Tuning a nanobody against a sigma-70 region 2 protein

The target is an RNA polymerase sigma-70 region 2 domain-containing protein from Enterococcaceae, possibly a single domain of it.

Target sequence: MEKDIITQLIKRDFLGLEKFIDEFGTDIIKCIRSILNHPKEKIYHKETENEVFYRIWQKIATYDAKKSSLKTWTMTITRNICLDKKRQIIREQQIIPTEQLPETLLEEDYFEKEQFLDLLNCLNGEDQLIFLRYYYYQDSPKEIAKDLAMDTSQIYNRLSRGRQKLKQSIQQ

Starting nanobody: QVQLQESGGGLVQAGGSLRLSCAASGNISSFFLMGWYRQAPGKEREFVAGIFRRNPHYADSVKGRFTISRDNAKNTVYLQMNSLKPEDTAVYYCAAFDLDTDELYWGQGTQVTVSS

Computed backbone of the complex, before any changes:
Amino acid sequence: MEKDIITQLIKRDFLGLEKFIDEFGTDIIKCIRSILNHPKEKIYHKETENEVFYRIWQKIATYDAKKSSLKTWTMTITRNICLDKKRQIIREQQIIPTEQLPETLLEEDYFEKEQFLDLLNCLNGEDQLIFLRYYYYQDSPKEIAKDLAMDTSQIYNRLSRGRQKLKQSIQQ
Amino acid sequence: QVQLQESGGGLVQAGGSLRLSCAASGNISSFFLMGWYRQAPGKEREFVAGIFRRNPHYADSVKGRFTISRDNAKNTVYLQMNSLKPEDTAVYYCAAFDLDTDELYWGQGTQVTVSS
């Protein structure tokens, strides 16, 4: 079953893609809805699904079963595409960050508000998501914690540590 | 709800060239992969080439000899087949996969015969 899907995808057989969507589609859709969670992002869900499926079809020859399961590999690709899409949506819809950007960043002579979105690339994927939700969509730490199955204090700690990492990135 | 029409097959000498065309009509989505498969007598159907958003993919047996391209305005895909060999003799089928609907479509096929 999984071996058949991989074999057909490597051969670029469209039937392999159809089987892949049948097997993994539900998990991919749930992941997309979890990351692209804002009402303004709902219209992008279907195109993001299609981008994931196409990327899998395009990249399957690089999949290494010794490094991870097909599911793990798929979900990593899905999360990365969703984070990129979330940043893309912010740019396209001209969503600006909250006026309450971290004072530690604003004190740097080199810092421009417009570079904030790009700076988030220095954070890991989960922290990028936390920052995008908090600073661009003004989601509360409580809401973010609930959605990520964390304590609210963990969200505050990740925001604090992430702000320091962003400051260090600017100073280098 | 999508129909695929192939054309351009025929008889050619080894070393020669042919250009296949496949026109798609009907309810065509923006996520519509198109490509070519072939089936020689007594063999299984095999992938030849595919394209999405101008990103082509080829079977190893045809790399360097075949070129796939797409005219999005006409919803038509082309397969330029150069340096043809008798082993390329097969019925060539246009195929399309609609990622929006998860549906696979096939054309009726066009015969390509390469004489030695």

The site is mostly helical, combining hydrophobic F14, L17, I21, F53, Y54 and W57 with polar neighbors such as E18, D22, K46, E47 and N50, and R12 and D13 in a loop. Numbering is sequential along each chain, not by an antibody scheme. Every structure and outcome here is a computer prediction, not a laboratory measurement. Each candidate changes the nanobody in the baseline, the best design so far, and is compared with it.

Problem. Binder F52, in CDR2, rests against target Y54. What does F52I do?

Solution. Predicted binding is weaker, and the baseline stays. The candidate cannot be placed reliably on the target. Isoleucine branches close to the backbone and may fit beside the tyrosine less well than a flat ring.

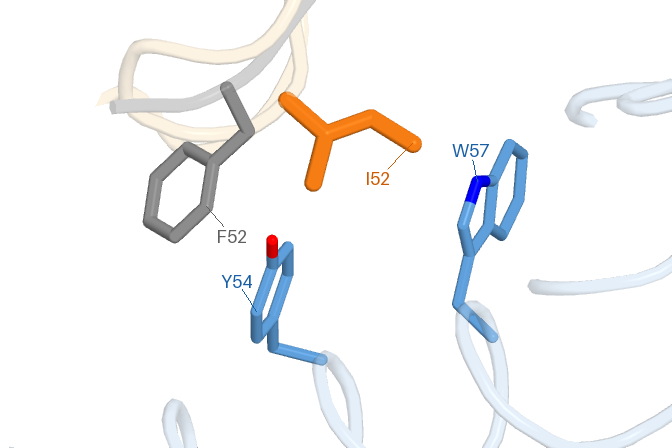
F52I beside target Y54 and W57, with the old side chain gray, the new one orange and target residues blue. These views use one predicted model apiece and draw its polar contacts as dashes; some don't hold up in repeat predictions, and the text doesn't count them.

Problem. In CDR3, binder D100 lies against target K46, with a backbone hydrogen bond there and another hydrogen bond to target N50. How does D100Q fare?

Solution. It ranks higher and becomes the baseline. Q100 only grazes K46 and N50, and binder N55 loses its hydrogen bond to target Y54, but binder F47, H57 and D102 gain packing on target W57, Y54 and E18, respectively. The local contacts do not explain the gain; shedding a negative charge near an acidic surface may help.

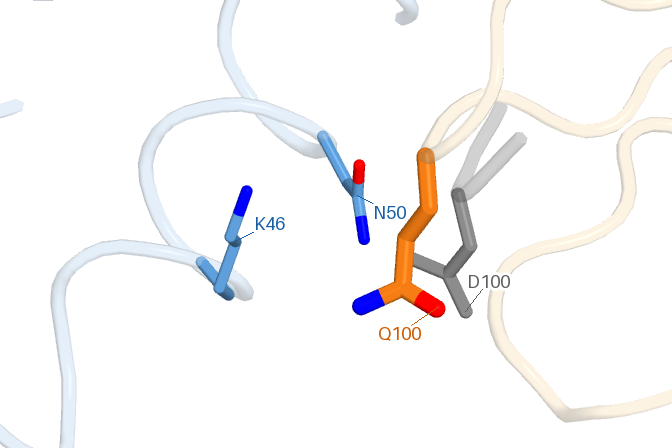
D100Q with target K46 and N50.

Problem. Binder G35 in CDR1 just brushes target F14, while binder F97 in CDR3 covers target F14, L17, E18 and I21. What follows from G35H/F97Y?

Solution. The pair is computed to be strongly unfavorable and is dropped. No dependable pose emerges. Both changes add bulk and polarity near F14, so crowding is plausible, though neither can be singled out.

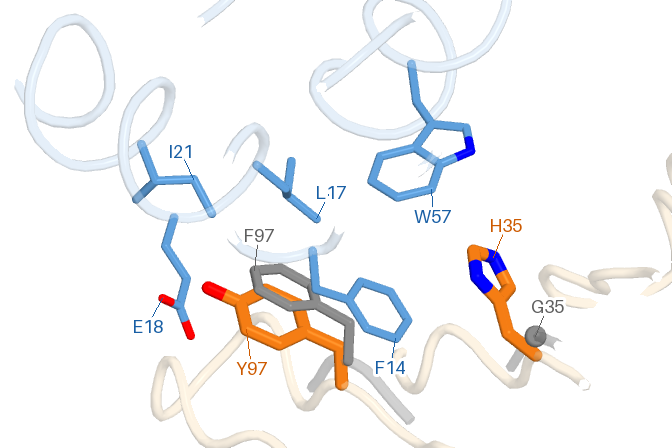
G35H/F97Y with target F14, L17, E18, I21 and W57.

Problem. Binder F31 in CDR1 leans on target E47 and N50, and binder F52 on target Y54. Where does F31I/F52L rank?

Solution. It ranks about level, so the baseline holds. I31 finds no lasting contact, but L52 meets target Y54 and W57, and binder F32 moves against target L17, N50 and F53. Binder Y37 and H57 each lose a hydrogen bond. Gains and losses seem to cancel, suggesting that neither ring is indispensable.

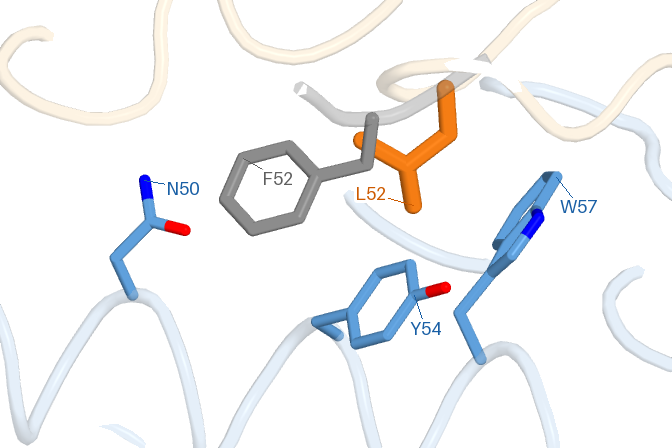
F52L with target N50, Y54 and W57.

Problem. Binder L99 in CDR3 sits against target N50. What is the effect of L99Y?

Solution. Predicted binding is much weaker, and leucine stays. The complex has no well-defined arrangement. The space beside target N50, L17 and F53 may be shaped for leucine and unable to take a rigid ring.

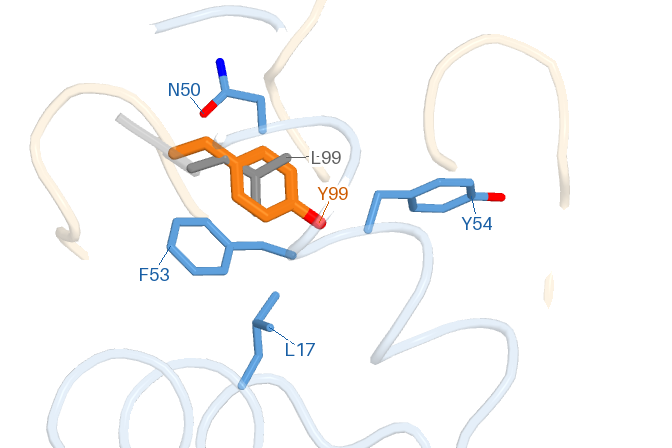
L99Y among target L17, N50, F53 and Y54.

Problem. Binder D102 in CDR3 touches target E18 and I21, its charge close to acidic E18 and D22, and binder F52 touches target Y54. What comes of F52I/D102N?

Solution. This candidate ranks lower and is set aside. I52 contacts target Y54 and W57, and N102 keeps only I21. Binder L99 gains target F53, but binder L33 and F47 lose target W57. Any relief of charge repulsion apparently fails to offset F52I, already unfavorable alone.

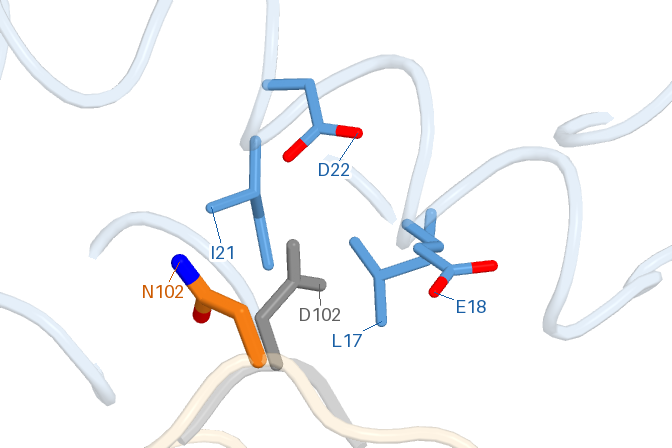
D102N near target L17, E18, I21 and D22.

Problem. Binder R53 in CDR2 makes only glancing contact with target E47. How does R53I compare?

Solution. It ranks far lower, leaving the baseline in place. I53 has no consistent partner, and binder F47 and H57 lose packing around target Y54, W57 and Q58. So faint an original contact hardly explains the drop. Arginine may offer longer-range attraction to target E47 and E51, or support the loop's shape.

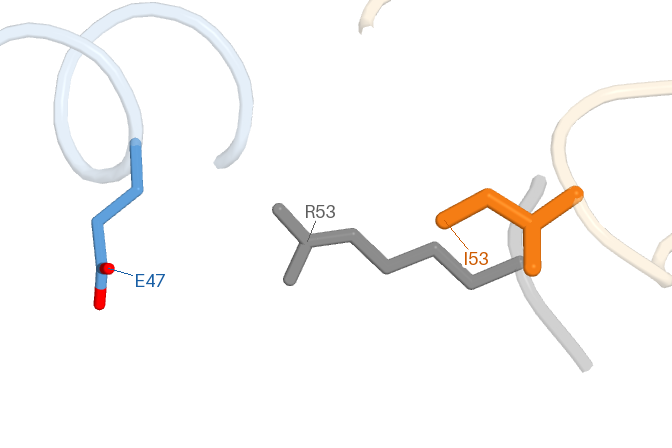
R53I with target E47.

Problem. Binder L99 adjoins target N50. What happens with L99H?

Solution. The change is computed to be highly unfavorable and is not kept. The binding pose is uncertain. Histidine is smaller than tyrosine yet also fails to replace leucine, which points to shape or polarity as well as size.

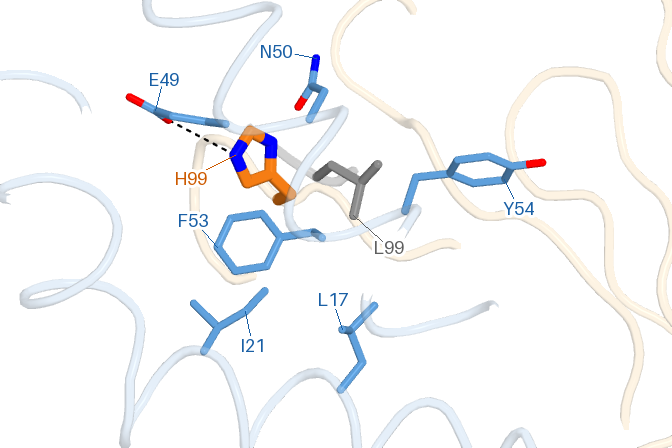
L99H among target L17, N50, F53 and Y54.

Problem. Binder F97 spans target F14, L17, E18 and I21, and binder L99 meets target N50. What is predicted for F97L/L99P?

Solution. Predicted binding is far weaker, so neither change carries forward. L97 reaches only F14 and L17, P99 shifts to target F53, and binder H57 loses target Y54 and Q58. Proline may distort CDR3, but the pair does not isolate its effect.

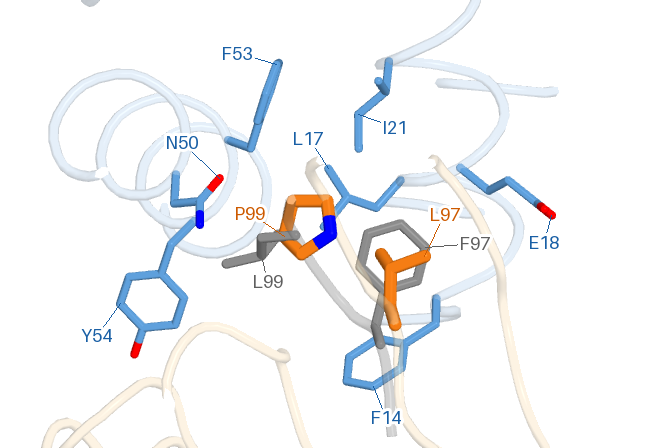
F97L/L99P with target F14, L17, I21, N50 and F53.

Problem. Binder A95, at the base of CDR3, touches target F14, and binder L99 touches target N50. How does A95P/L99Y fare?

Solution. It ranks much lower and is discarded. No convincing complex is predicted. L99Y did the same alone, so this says little about proline at 95.

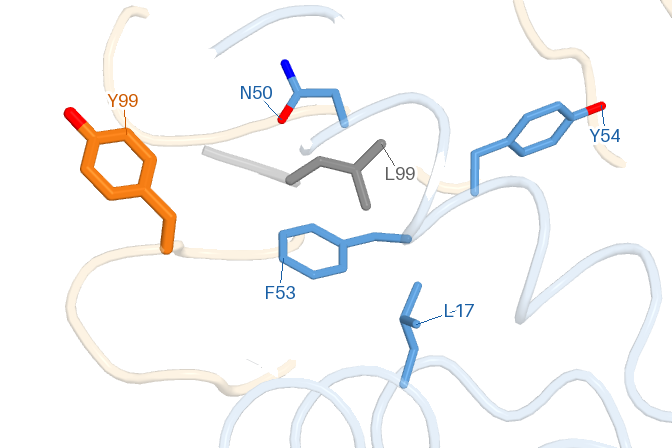
L99Y, overlaid on the earlier design's pose, with target L17, N50, F53 and Y54.

Problem. Binder F52 lies on target Y54, and binder D102 on target E18 and I21, near D22. What does F52N/D102A do?

Solution. The combination is computed to be very unfavorable, and the baseline stands. Its placement is unresolved. Losing a hydrophobic partner for Y54 is a plausible cause, although alanine at 102 may contribute.

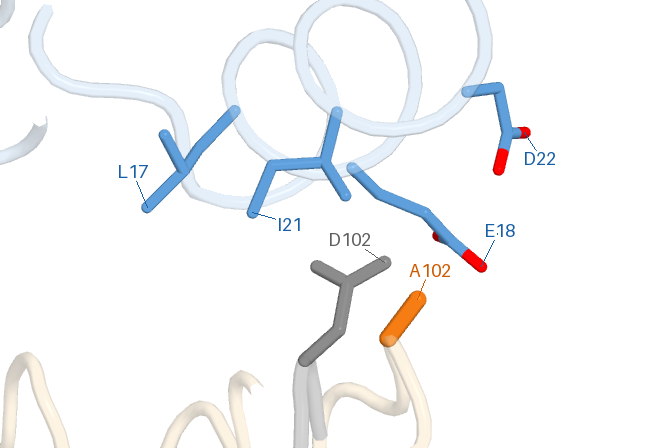
D102A near target L17, E18, I21 and D22.

Problem. Binder F31 contacts target E47 and N50, and binder L104 in CDR3 contacts target F14. Where does F31E/L104T rank?

Solution. It ranks higher, and both changes join D100Q in the baseline. E31 hydrogen-bonds to N50, while T104 keeps F14. Binder F52 gains target N50, binder R53 bonds to the backbone of target E47, and binder N55 forms a backbone hydrogen bond with target Y54, though binder Y37 and H57 each give up a bond. Polar side chains may suit these edges of the site, but the credit cannot be divided.

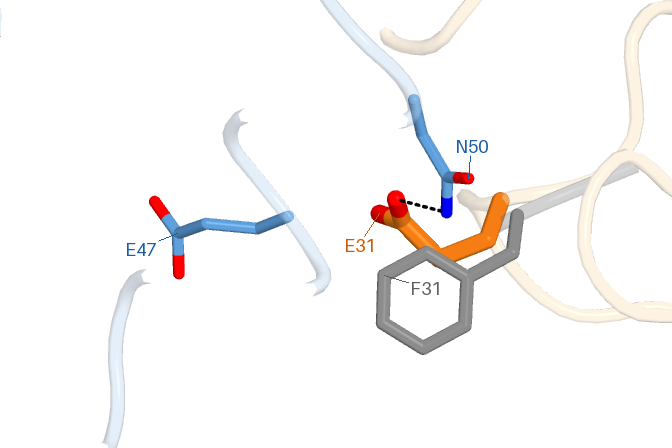
F31E with target E47 and N50.

Problem. Binder F52 now touches target N50 and Y54, and binder L99 touches target N50 and F53. What follows from F52R/L99I?

Solution. Predicted binding is much weaker, and the baseline is retained. No pose is trustworthy. Arginine puts a charge against an aromatic patch and isoleucine moves the branch point at 99; either could spoil the fit.

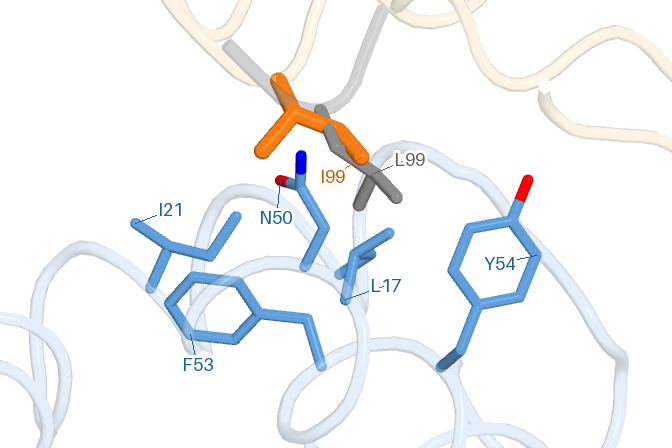
L99I among target L17, I21, N50, F53 and Y54.

Problem. Binder L33 in CDR1 nestles against target F14, Y54 and W57, and binder F97 against target F14, L17, E18 and I21. How does L33Y/F97E compare?

Solution. It ranks far lower and goes no further. The nanobody has no settled position. Tyrosine may crowd the aromatic cluster, while glutamate would bring charge onto a hydrophobic patch beside acidic E18.

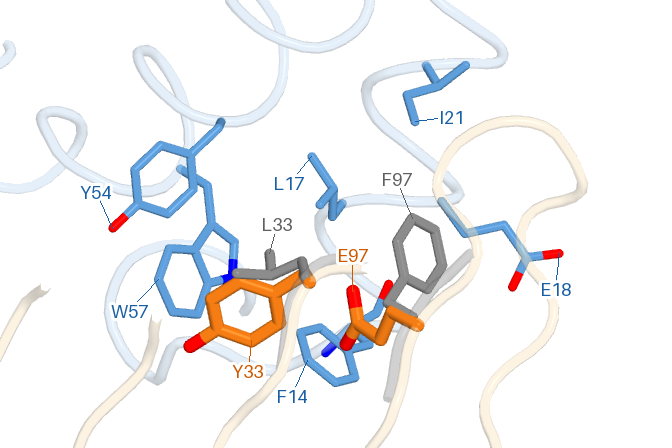
L33Y/F97E, overlaid on the earlier design's pose, with target F14, L17, E18, I21, Y54 and W57.

Problem. Binder E31 hydrogen-bonds to target N50. What is the effect of E31W?

Solution. It is computed to be unfavorable, so glutamate stays. W31 lies against target E47 and N50 without that bond. Binder R53 loses its bond to the E47 backbone and its salt bridge to target E51, and binder Q100 comes away from target K46. The large ring seems to displace a useful polar network.

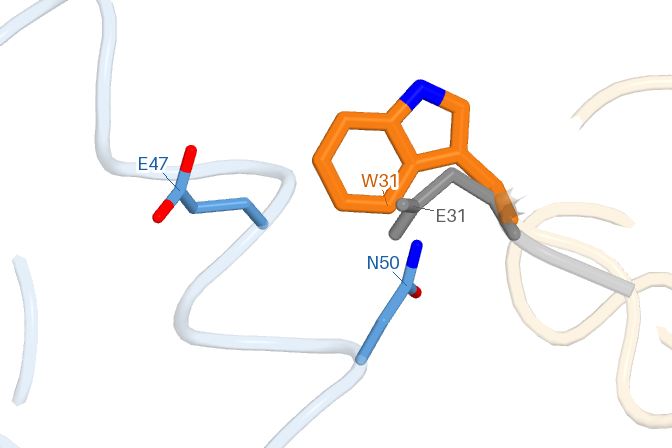
E31W with target E47 and N50.

Problem. Binder F97 covers target F14, L17, E18 and I21, while binder L99 meets target N50 and F53. What comes of F97L/L99Q?

Solution. Predicted binding is far weaker, and the pair is rejected. Its pose remains in doubt. Every replacement of L99 so far accompanies a large drop, making glutamine the likelier cause.

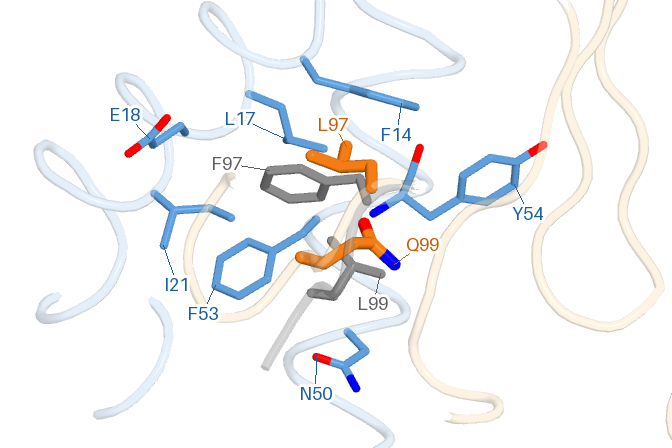
F97L/L99Q, overlaid on the earlier design's pose, with target F14, L17, I21, N50 and F53.

Problem. Binder A95 and F97 both touch target F14, and F97 also reaches target L17, E18 and I21. What is predicted for A95P/F97L?

Solution. This candidate ranks higher and becomes the baseline. P95 and L97 both contact F14, and L97 keeps L17. Binder Y37 regains its bond to the F14 backbone, binder L99 gains L17, and binder Q100 bonds to the backbone of target K46, while binder N55 loses its hydrogen bonds. The changes may together seat CDR3 better. Their earlier poor showings probably reflect the accompanying changes at 99.

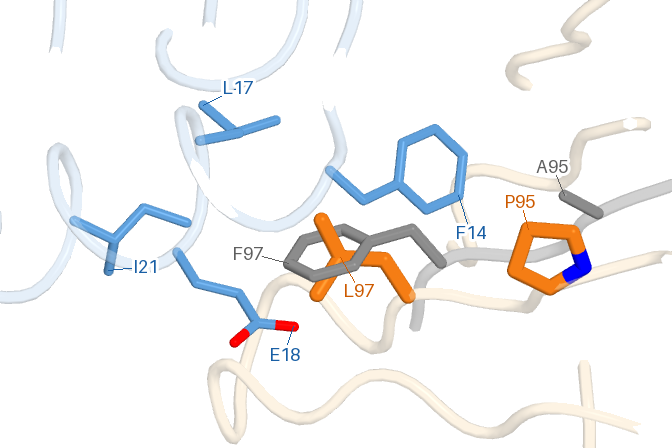
A95P/F97L with target F14, L17, E18 and I21.

The best design overall carries F31E/A95P/F97L/D100Q/L104T. It ranks far higher than the start, and its interface is predicted with confidence.

Final nanobody: QVQLQESGGGLVQAGGSLRLSCAASGNISSEFLMGWYRQAPGKEREFVAGIFRRNPHYADSVKGRFTISRDNAKNTVYLQMNSLKPEDTAVYYCPALDLQTDETYWGQGTQVTVSS

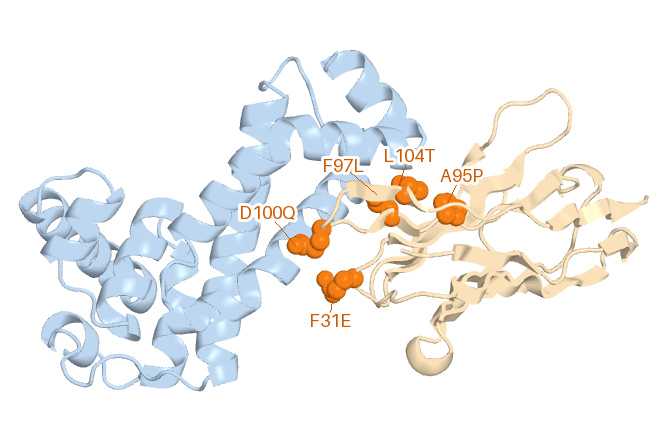
The final complex, target pale blue and binder pale orange, with side chains that differ from the start as orange spheres.

The predictions favor a closely fitted hydrophobic center. Binder L33, P95 and L97 surround target F14, and binder L99 fits against target L17, N50 and F53. Target Y54 is met by binder F52 and H57, with leucine at 52 tolerated in one pairing. In the framework, binder Y37 bonds to the backbone of target R12 and F14, and binder F47 lies against target R12 and W57.

Around that center, they favor polar side chains: binder E31 bonding to target N50, binder R53 to target E47 and E51, binder Q100 to target K46, E49 and N50, and binder T104 to target E18. Binder D102 remains near acidic target D22, and its removal is never tested alone.

The predictions argue against replacing binder L99 or R53, and against isoleucine at 52 or tryptophan at 31. Less certainly, since the evidence comes from paired changes, they disfavor polar side chains at 52 and 97 and added bulk at 33 and 35.